The target was a helix-turn-helix DNA-binding protein. Its binding site, approached here by an antibody Fv, spanned several helices and the loops between them.

Target sequence: MSESISERVAANVRAEAARAKLSQKHIAVALGLSQSSANRRWLGVTPINVDELYALADSFGVPVTTLLPDDTRARVKSA

Starting Fv sequence: VH: QITLKESGPTLVKPTQTLTLTCTFSGFSVSSNNFRASWIRQPPGKALEWLALIWFDDIKRNNPSLKSRLTVTKDTSKNQVVLTMTNMDPVDTATYYCARMLFSSGKYYWGQGTLVTVSS VL: DIQMTQSPSSLSTSVGDRVTITCRASQGIRSYLAWYQQKPGKAPKLLIYEASSLASGVASRFSGSGSGTDFTFTISSLQPEDVATYFCQQYYKIPWTFGQGTKLEIK

Backbone model:
């Protein structure tokens, strides 16, 4: 039903790549990955690890928090 | 320690082509996270972004100048090179190369080089 | 292109005063905004990125706020060494664009 954290991160990565006009091929080189391994991260099939996330943030020129789901912290407290 | 240094002519005549070089020390322009930009500032005026270049030679030029600008990377010399054609007195400015990491708030600017365009 | 408009264009105030500078974007830029300090003859120094995050080594008297189109830069207590010109910059969309600057002087 709901997207996983990893899937939401992947969606944010795709959105930032589009904003910066960067292709999936650029992402593969930035991460030092094969095209297929980068594609799995791009689609959210394989989770993006912390080192990879920071490398992508640098490539896009944004803080790593931009790639994280914003709403996860909003659910932390109800009282 | 990462440093950037601009080099090139300080006086150029109208219609000539300007070539400026940015030399990186302490960081490789071949790094998978390499991105750098050229920025200029006419005396007393706002900064103007000129161009970006990434490690994989993806380039973006300011559309207002795109036909006049060429940005290249020379990995053997660890340099980024800006070429700007058909210089005019309105192009008189201090030219900077910069690497801005808005991801972490780290920044690296060269000291800048003033280029004066006059007859 | 996204235009960045700063206000005021210049400001003269006293040591210890609170300084506020505003920057307005002509279209939404989320929080993709930086603030710079520039002293005569020097390259700009990054103070704030992502609208409100302090850059490395920047004093805590500097702060930023805002999102979307309206942004504020604050010096909580002006020091003599803060005399400079201050610029905002958007990095949401190419071409990156800068505000015209605010010259800050001490009375």
């Amino acid at each position: 039903m709901s997207e996983s954290i990893s899937e939401r991160v992947a969606a944010n990565v795709r959105a930032e790549a589009a904003r910066a006009k960067l292709s999936q091929k650029h992402i593969a080189v930035a991460l030092g990955l094969s095209q297929s391994s980068a594609n799995r991260r791009w689609l959210g099939v394989t989770p993006i690890n912390v080192d990879e996330l920071y490398a992508l943030a640098d490539s896009f020129g944004v803080p790593v928090t931009t790639l994280l789901p914003d709403d996860t912290r909003a659910r932390v407290k109800s009282a | 320690q990462i440093t950037l240094k601009e080099s090139g002519p300080t006086l150029v005549k109208p219609t000539q082509t300007l070539t400026l070089t940015c030399t990186f020390s302490g960081f490789s322009v071949s790094s998978n996270n390499f991105r750098a930009s050229w920025i200029r500032q006419p005396p007393g005026k706002a900064l103007e972004w000129l161009a970006l270049i990434w490690f994989d030679d993806i380039k973006r030029n300011n559309p207002s100048l795109k036909s006049r600008l060429t940005v290249t990377k020379d990995t053997s010399k660890n340099q980024v090179v800006l070429t700007m054609t058909n210089m005019d007195p309105v192009d008189t400015a201090t030219y900077y190369c910069a690497r801005m990491l808005f991801s972490s708030g780290k920044y690296y600017w060269g000291q800048g080089t003033l280029v004066t365009v006059s007859s | 292109d996204i235009q960045m408009t700063q206000s005021p264009s210049s400001l003269s105030t006293s040591v210890g005063d609170r300084v506020t500078i505003t920057c307005r974007a002509s279209q939404g830029i989320r929080s993709y905004l930086a603030w710079y300090q520039q002293k005569p003859g020097k390259a700009p120094k990054l103070l704030i990125y992502e609208a409100s995050s302090l850059a490395s080594g920047v004093a805590s008297r500097f702060s930023g706020s805002g999102s979307g189109t309206d942004f504020t830069f604050t010096i909580s207590s002006l020091q003599p060494e803060d005399v400079a010109t201050y610029f905002c910059q958007q990095y949401y969309k190419i071409p990156w664009t800068f505000g015209q600057g605010t010259k800050l002087e001490i009375k």

Binder residues carry the prefix H: (heavy chain) or L: (light chain), target residues have none, and numbering runs sequentially along each chain. All structures and outcomes were computed predictions, unverified by experiment.

Initially, CDR-H2 covered Leu22, His26, Val29 and Ala30, CDR-H3 reached Ala57 and Asp58, and the light chain met Glu16, Arg19, Val62 and Pro63. Each round modified the best design so far, called the reference.

## Round 1: H:Phe102

With H:phenylalanine 102 changed to tyrosine, predicted recognition of the target was about equal to that of the reference. This CDR-H3 ring had grazed Gly61, Val62 and Pro63, and tyrosine settled against Gly61. The added hydroxyl found no evident partner, and phenylalanine stayed.

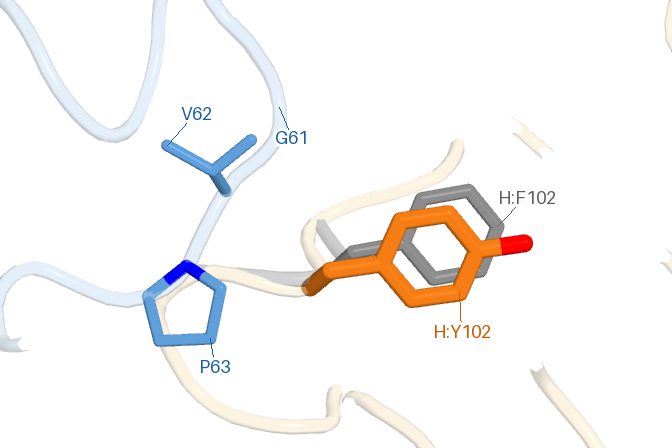
H:phenylalanine 102 to tyrosine near Gly61, Val62 and Pro63, with the old side chain gray, the new orange and target residues blue. Only one of the repeated predictions is pictured each time, with dashes for its possible hydrogen bonds; a bond that most other predictions lack is treated as absent in the text.

## Round 2: L:Ile94

Computationally, the binder carrying L:isoleucine 94 to tyrosine bound more favorably than the reference. Isoleucine had made no lasting contact from CDR-L3, whereas tyrosine reached Ala20, probably burying its methyl group. Meanwhile, H:Trp54 exchanged its hydrogen bond to the Ser59 backbone for packing. The substitution was kept.

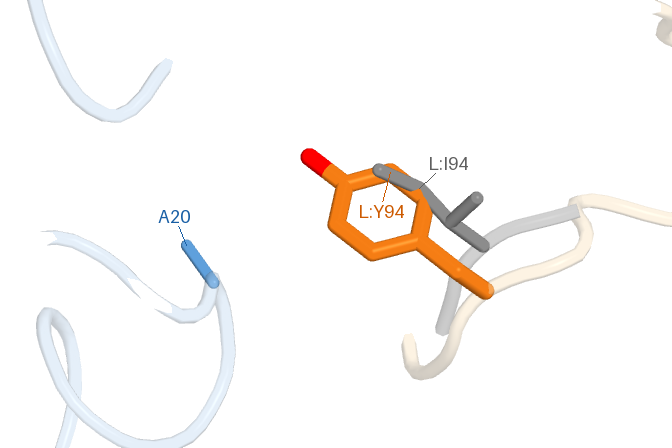
L:isoleucine 94 to tyrosine, with Ala20.

## Round 3: L:Tyr92

Following substitution of L:tyrosine 92 to aspartate, modelled binding was severely impaired. Tyrosine had lain against Arg19 and hydrogen-bonded to it through the backbone. The variant could not be placed reliably and was discarded. A broad ring perhaps served Arg19 better than an opposite charge.

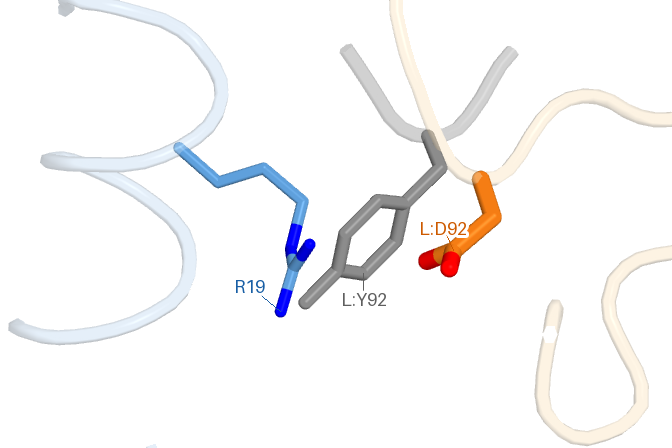
L:tyrosine 92 to aspartate, with Arg19.

## Round 4: H:Asn32

With H:asparagine 32 changed to threonine, the complex was predicted to be about as stable as before. This CDR-H1 asparagine had rested on Ala30, while threonine only brushed Val29 and Ala30, suggesting that the contact contributed little. Asparagine remained.

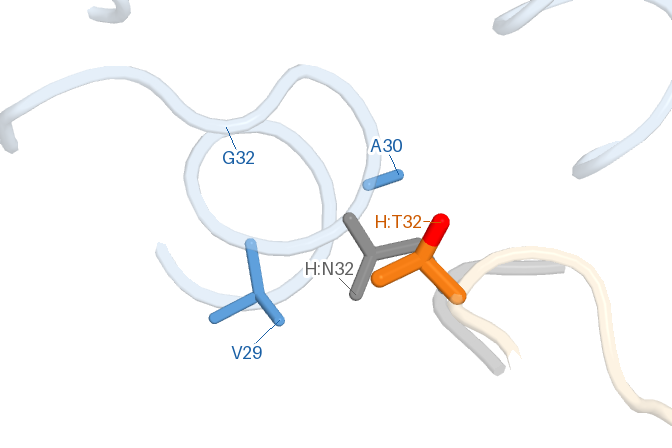
H:asparagine 32 to threonine, with Val29, Ala30 and Gly32.

## Round 5: L:Glu50

The binder with L:glutamate 50 changed to aspartate was expected to bind more avidly than the reference. Both acids leaned on Pro63 from CDR-L2, so the contacts did not explain the gain. The shorter side chain may simply have fitted more easily, and it was carried forward.

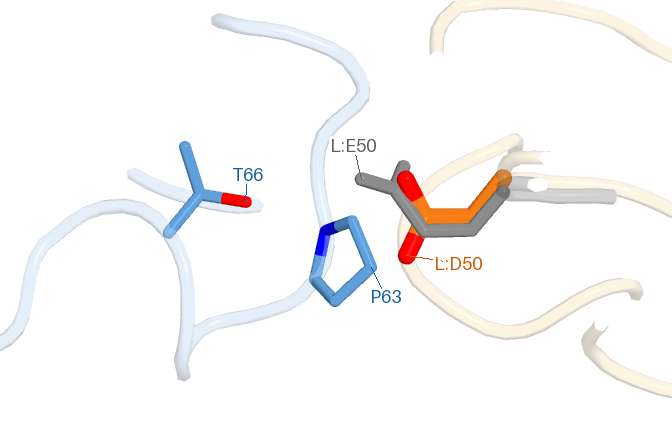
L:glutamate 50 to aspartate, with Pro63 and Thr66.

## Round 6: H:Ser104 and L:Asp50

Changing H:serine 104 to arginine and L:aspartate 50 to glutamate resulted in a predicted loss of binding strength. Arginine formed a salt bridge with Asp58, where serine had lacked steady contact, and glutamate still met Pro63. Undoing the previous substitution probably outweighed any benefit from the bridge. Neither change was kept.

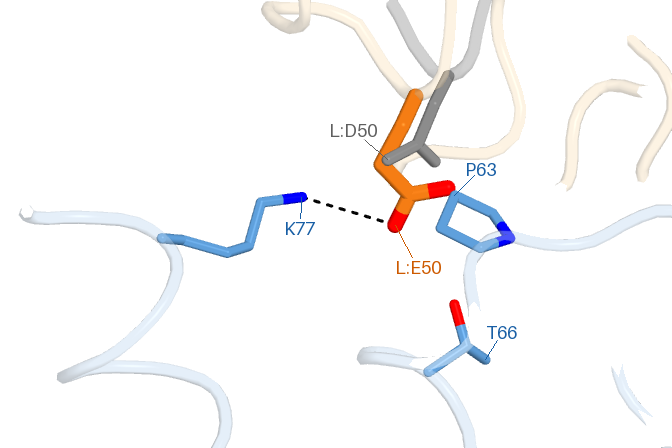
L:aspartate 50 to glutamate, with Pro63, Thr66 and Lys77.

## Round 7: H:Arg35

In the H:arginine 35 to tyrosine variant, computed recognition roughly matched the reference. Arginine had skimmed Gly61 and tyrosine skimmed Asp58, so this CDR-H1 position appeared peripheral. Arginine was retained.

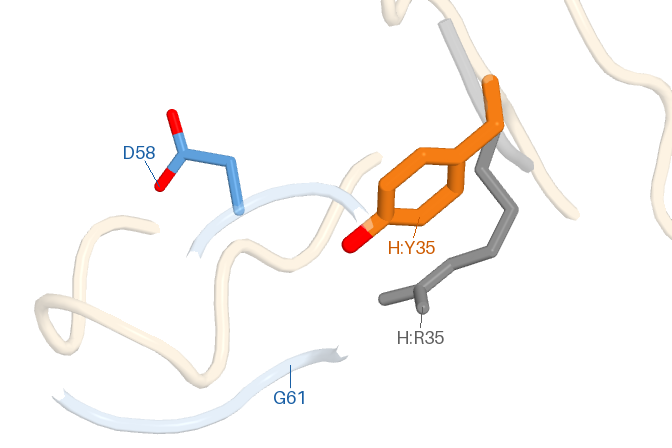
H:arginine 35 to tyrosine, with Asp58 and Gly61.

## Round 8: H:Asp56

Computationally, the binder carrying H:aspartate 56 to tryptophan bound far less favorably than the reference. Aspartate had nestled against His26 and hydrogen-bonded to it. The rejected variant gave no dependable structure, but a bulky indole, unable to accept that bond, plausibly disrupted the fit of CDR-H2.

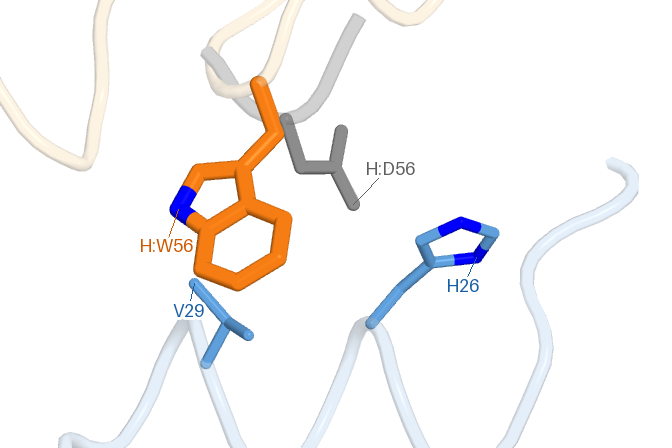
H:aspartate 56 to tryptophan, with His26 and Val29.

## Round 9: H:Leu101

Following substitution of H:leucine 101 to serine, modelled binding was essentially unchanged. Leucine had lacked a steady partner, while serine hydrogen-bonded to Asp58. The new bond may only have repaid the cost of displacing water, and leucine stayed.

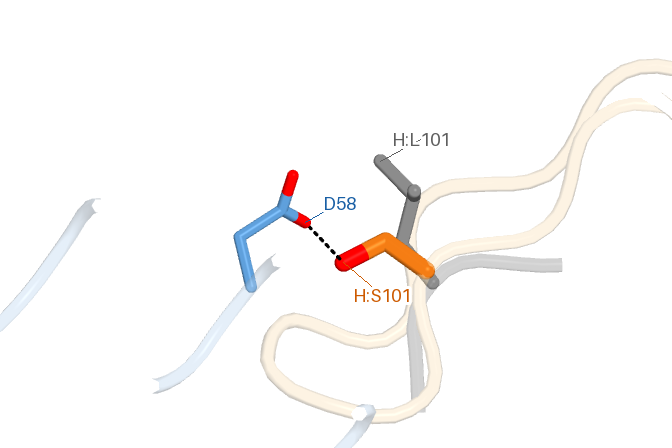
H:leucine 101 to serine, with Asp58.

## Round 10: L:Asp50 and L:Tyr92

With L:aspartate 50 changed to tyrosine and L:tyrosine 92 to leucine, the complex was predicted to be less stable. The new tyrosine spread over Val62, Pro63 and Thr66, while leucine still touched Arg19 but lost the backbone hydrogen bond. Either substitution could have been responsible, and both were dropped.

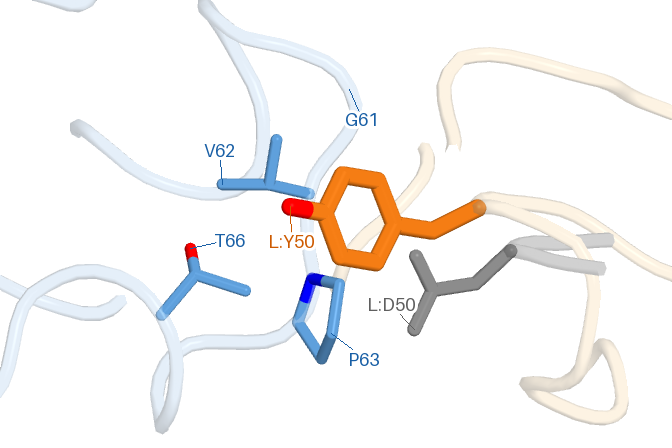
L:aspartate 50 to tyrosine, with Gly61, Val62, Pro63 and Thr66.

## Round 11: H:Phe102 and H:Ser104

The binder with H:phenylalanine 102 changed to tyrosine and H:serine 104 to arginine was expected to bind about as avidly as the reference. Arginine again paired with Asp58, and H:Asn33 gained a hydrogen bond there. However, tyrosine only grazed Gly61, on which phenylalanine had by now settled. Gains and losses may have cancelled, and the reference stood.

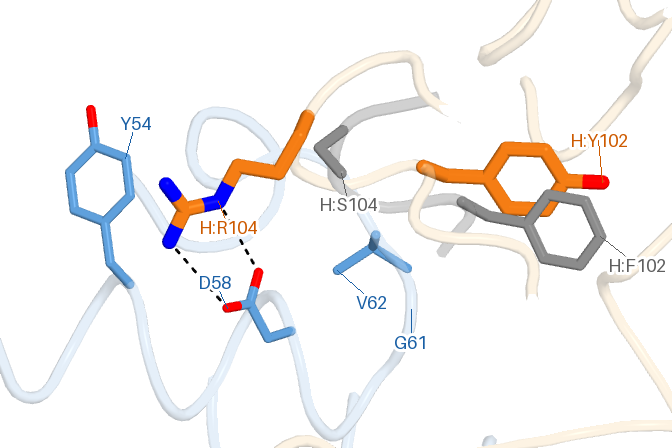
H:phenylalanine 102 to tyrosine and H:serine 104 to arginine, with Tyr54, Asp58, Gly61 and Val62.

## Round 12: H:Trp54 and H:Phe102

Changing H:tryptophan 54 to leucine and H:phenylalanine 102 to arginine weakened predicted binding. Tryptophan had spanned Leu22, His26 and Ser59, but leucine reached only His26. Arginine lay along Gly61, Val62 and Pro63, and hydrogen bonds appeared elsewhere. Losing the indole was a plausible cause, though not isolated, and the pair was rejected.

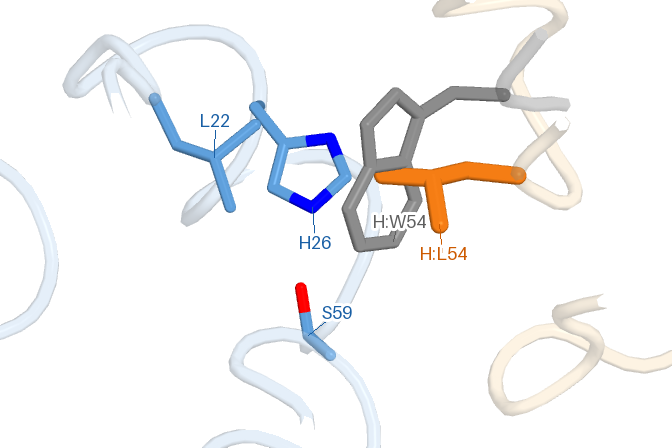
H:tryptophan 54 to leucine, with Leu22, His26 and Ser59.

## Round 13: H:Phe102 and H:Ser104

In the variant combining H:phenylalanine 102 to leucine with H:serine 104 to arginine, predicted recognition improved over the reference. Leucine shifted the packing from Gly61 to the nonpolar Val62 and Pro63, while arginine and H:Asn33 engaged Asp58.

This variant differed from that of round 11 only at H:102, suggesting that, alongside arginine, a branched aliphatic side chain suited the patch better than tyrosine. Whether leucine alone would have sufficed was untested. Both substitutions were kept.

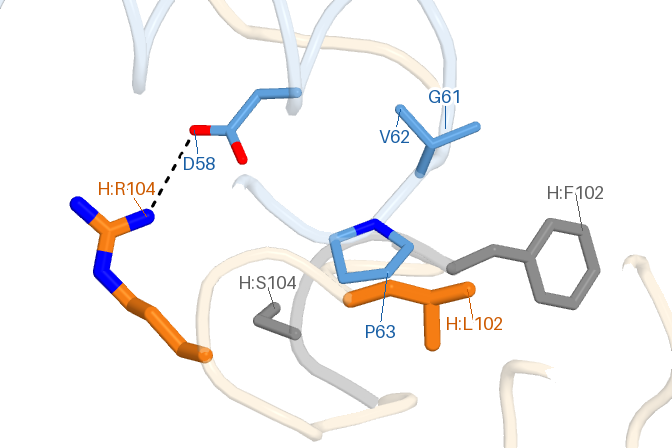
H:phenylalanine 102 to leucine and H:serine 104 to arginine, with Asp58, Gly61, Val62 and Pro63.

## Round 14: H:Phe55

Computationally, the binder carrying H:phenylalanine 55 to lysine bound comparably to the reference. Phenylalanine had covered His26, Val29 and Ala30. Lysine retained only Val29, and the H:Arg104 salt bridge disappeared. New packing of H:Asn33 on Ala55 and H:Asp56 on Val29 may have compensated. Phenylalanine remained.

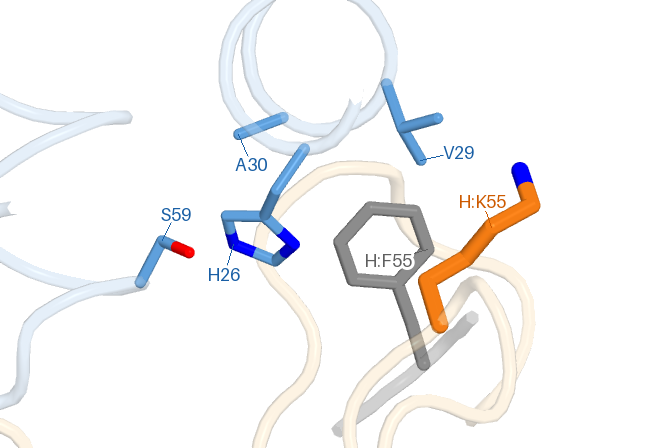
H:phenylalanine 55 to lysine, with His26, Val29, Ala30 and Ser59.

## Round 15: H:Trp54

Following substitution of H:tryptophan 54 to asparagine, modelled binding was greatly impaired. The indole had pressed against Leu22 and His26 while hydrogen-bonding to the Ser59 backbone. Asparagine scarcely reached His26 and Ser59. As the leucine variant had hinted, a smaller side chain apparently could not span this surface, and tryptophan was retained.

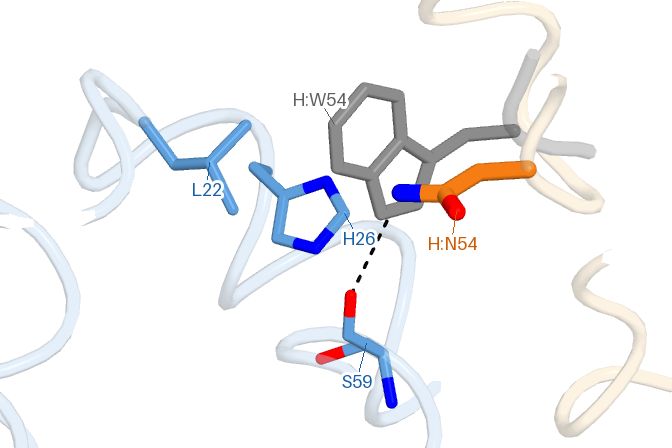
H:tryptophan 54 to asparagine, with Leu22, His26 and Ser59.

## Round 16: H:Ser103

With H:serine 103 changed to arginine, the complex was predicted to be far less stable. Serine had fitted against Tyr54 and hydrogen-bonded to Asp58. Arginine lay on Pro63 instead, while H:Leu102 lost Val62 and Pro63, and L:Tyr32 lost Val62. The long side chain probably could not fit in serine's space and was not adopted.

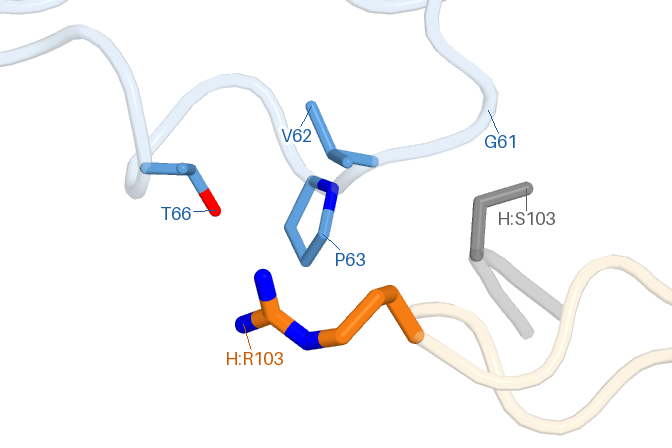
H:serine 103 to arginine, with Gly61, Val62, Pro63 and Thr66, and the old binder superimposed on the new pose.

## Round 17: H:Arg60

The binder with H:arginine 60 changed to glutamine was expected to bind less avidly than the reference. Arginine had hydrogen-bonded to the Lys21 backbone from CDR-H2, whereas glutamine merely rested against that residue. Packing apparently could not replace the longer, charged donor, so arginine stayed.

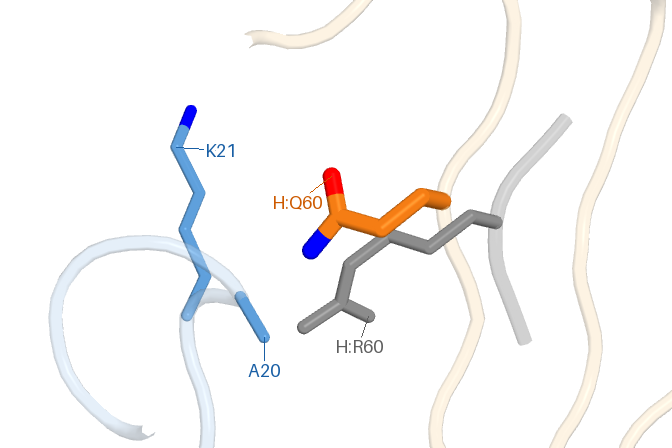
H:arginine 60 to glutamine, with Ala20 and Lys21.

## Round 18: L:Tyr92

Changing L:tyrosine 92 to tryptophan made little difference to predicted binding. Tryptophan preserved the packing and backbone hydrogen bond with Arg19, consistent with an aromatic preference, although H:Ile58 lost its packing and H:Arg104 its salt bridge. Tyrosine was retained.

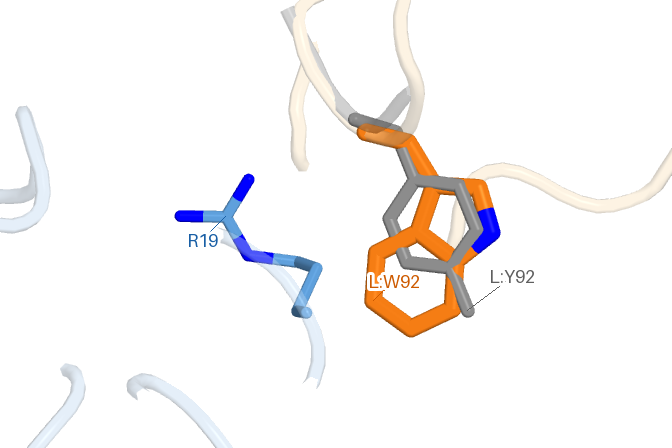
L:tyrosine 92 to tryptophan, with Arg19.

## The resulting design

The best design came from round 13 and was predicted to bind far better than the starting Fv. It carried L:isoleucine 94 to tyrosine, L:glutamate 50 to aspartate, H:phenylalanine 102 to leucine and H:serine 104 to arginine.

Final sequence: VH: QITLKESGPTLVKPTQTLTLTCTFSGFSVSSNNFRASWIRQPPGKALEWLALIWFDDIKRNNPSLKSRLTVTKDTSKNQVVLTMTNMDPVDTATYYCARMLLSRGKYYWGQGTLVTVSS VL: DIQMTQSPSSLSTSVGDRVTITCRASQGIRSYLAWYQQKPGKAPKLLIYDASSLASGVASRFSGSGSGTDFTFTISSLQPEDVATYFCQQYYKYPWTFGQGTKLEIK

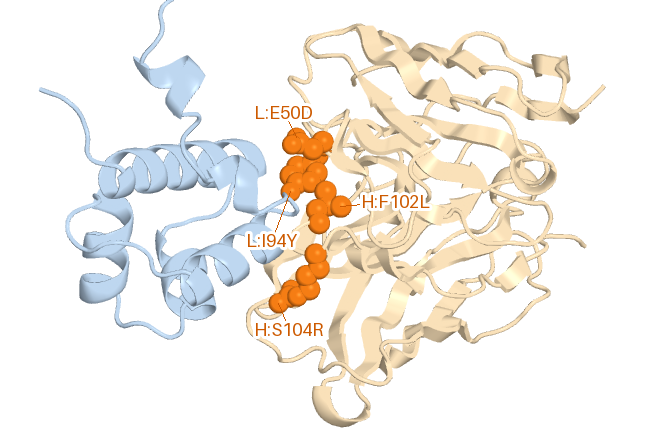
The final complex, with the target pale blue, the binder pale orange and the substituted side chains as orange spheres.

Around Leu22 and His26, the predictions favored a large aromatic at H:54 and a small hydrogen-bond acceptor at H:56, with arginine at H:60 reaching the Lys21 backbone. In CDR-H3, they favored serine at H:103 beside Asp58, and the combination of leucine at H:102 on Val62 and Pro63 with arginine at H:104 facing Asp58. The light chain fared best with aromatics at L:92 and L:94, against Arg19 and Ala20, and a short acid at L:50.

The predictions argued most strongly against a small polar residue at H:54, bulk at H:56 or H:103, and an acid at L:92. Positions H:32, H:35, H:55 and H:101 tolerated the substitutions tried, and an extra hydrogen bond or salt bridge did not guarantee better predicted binding.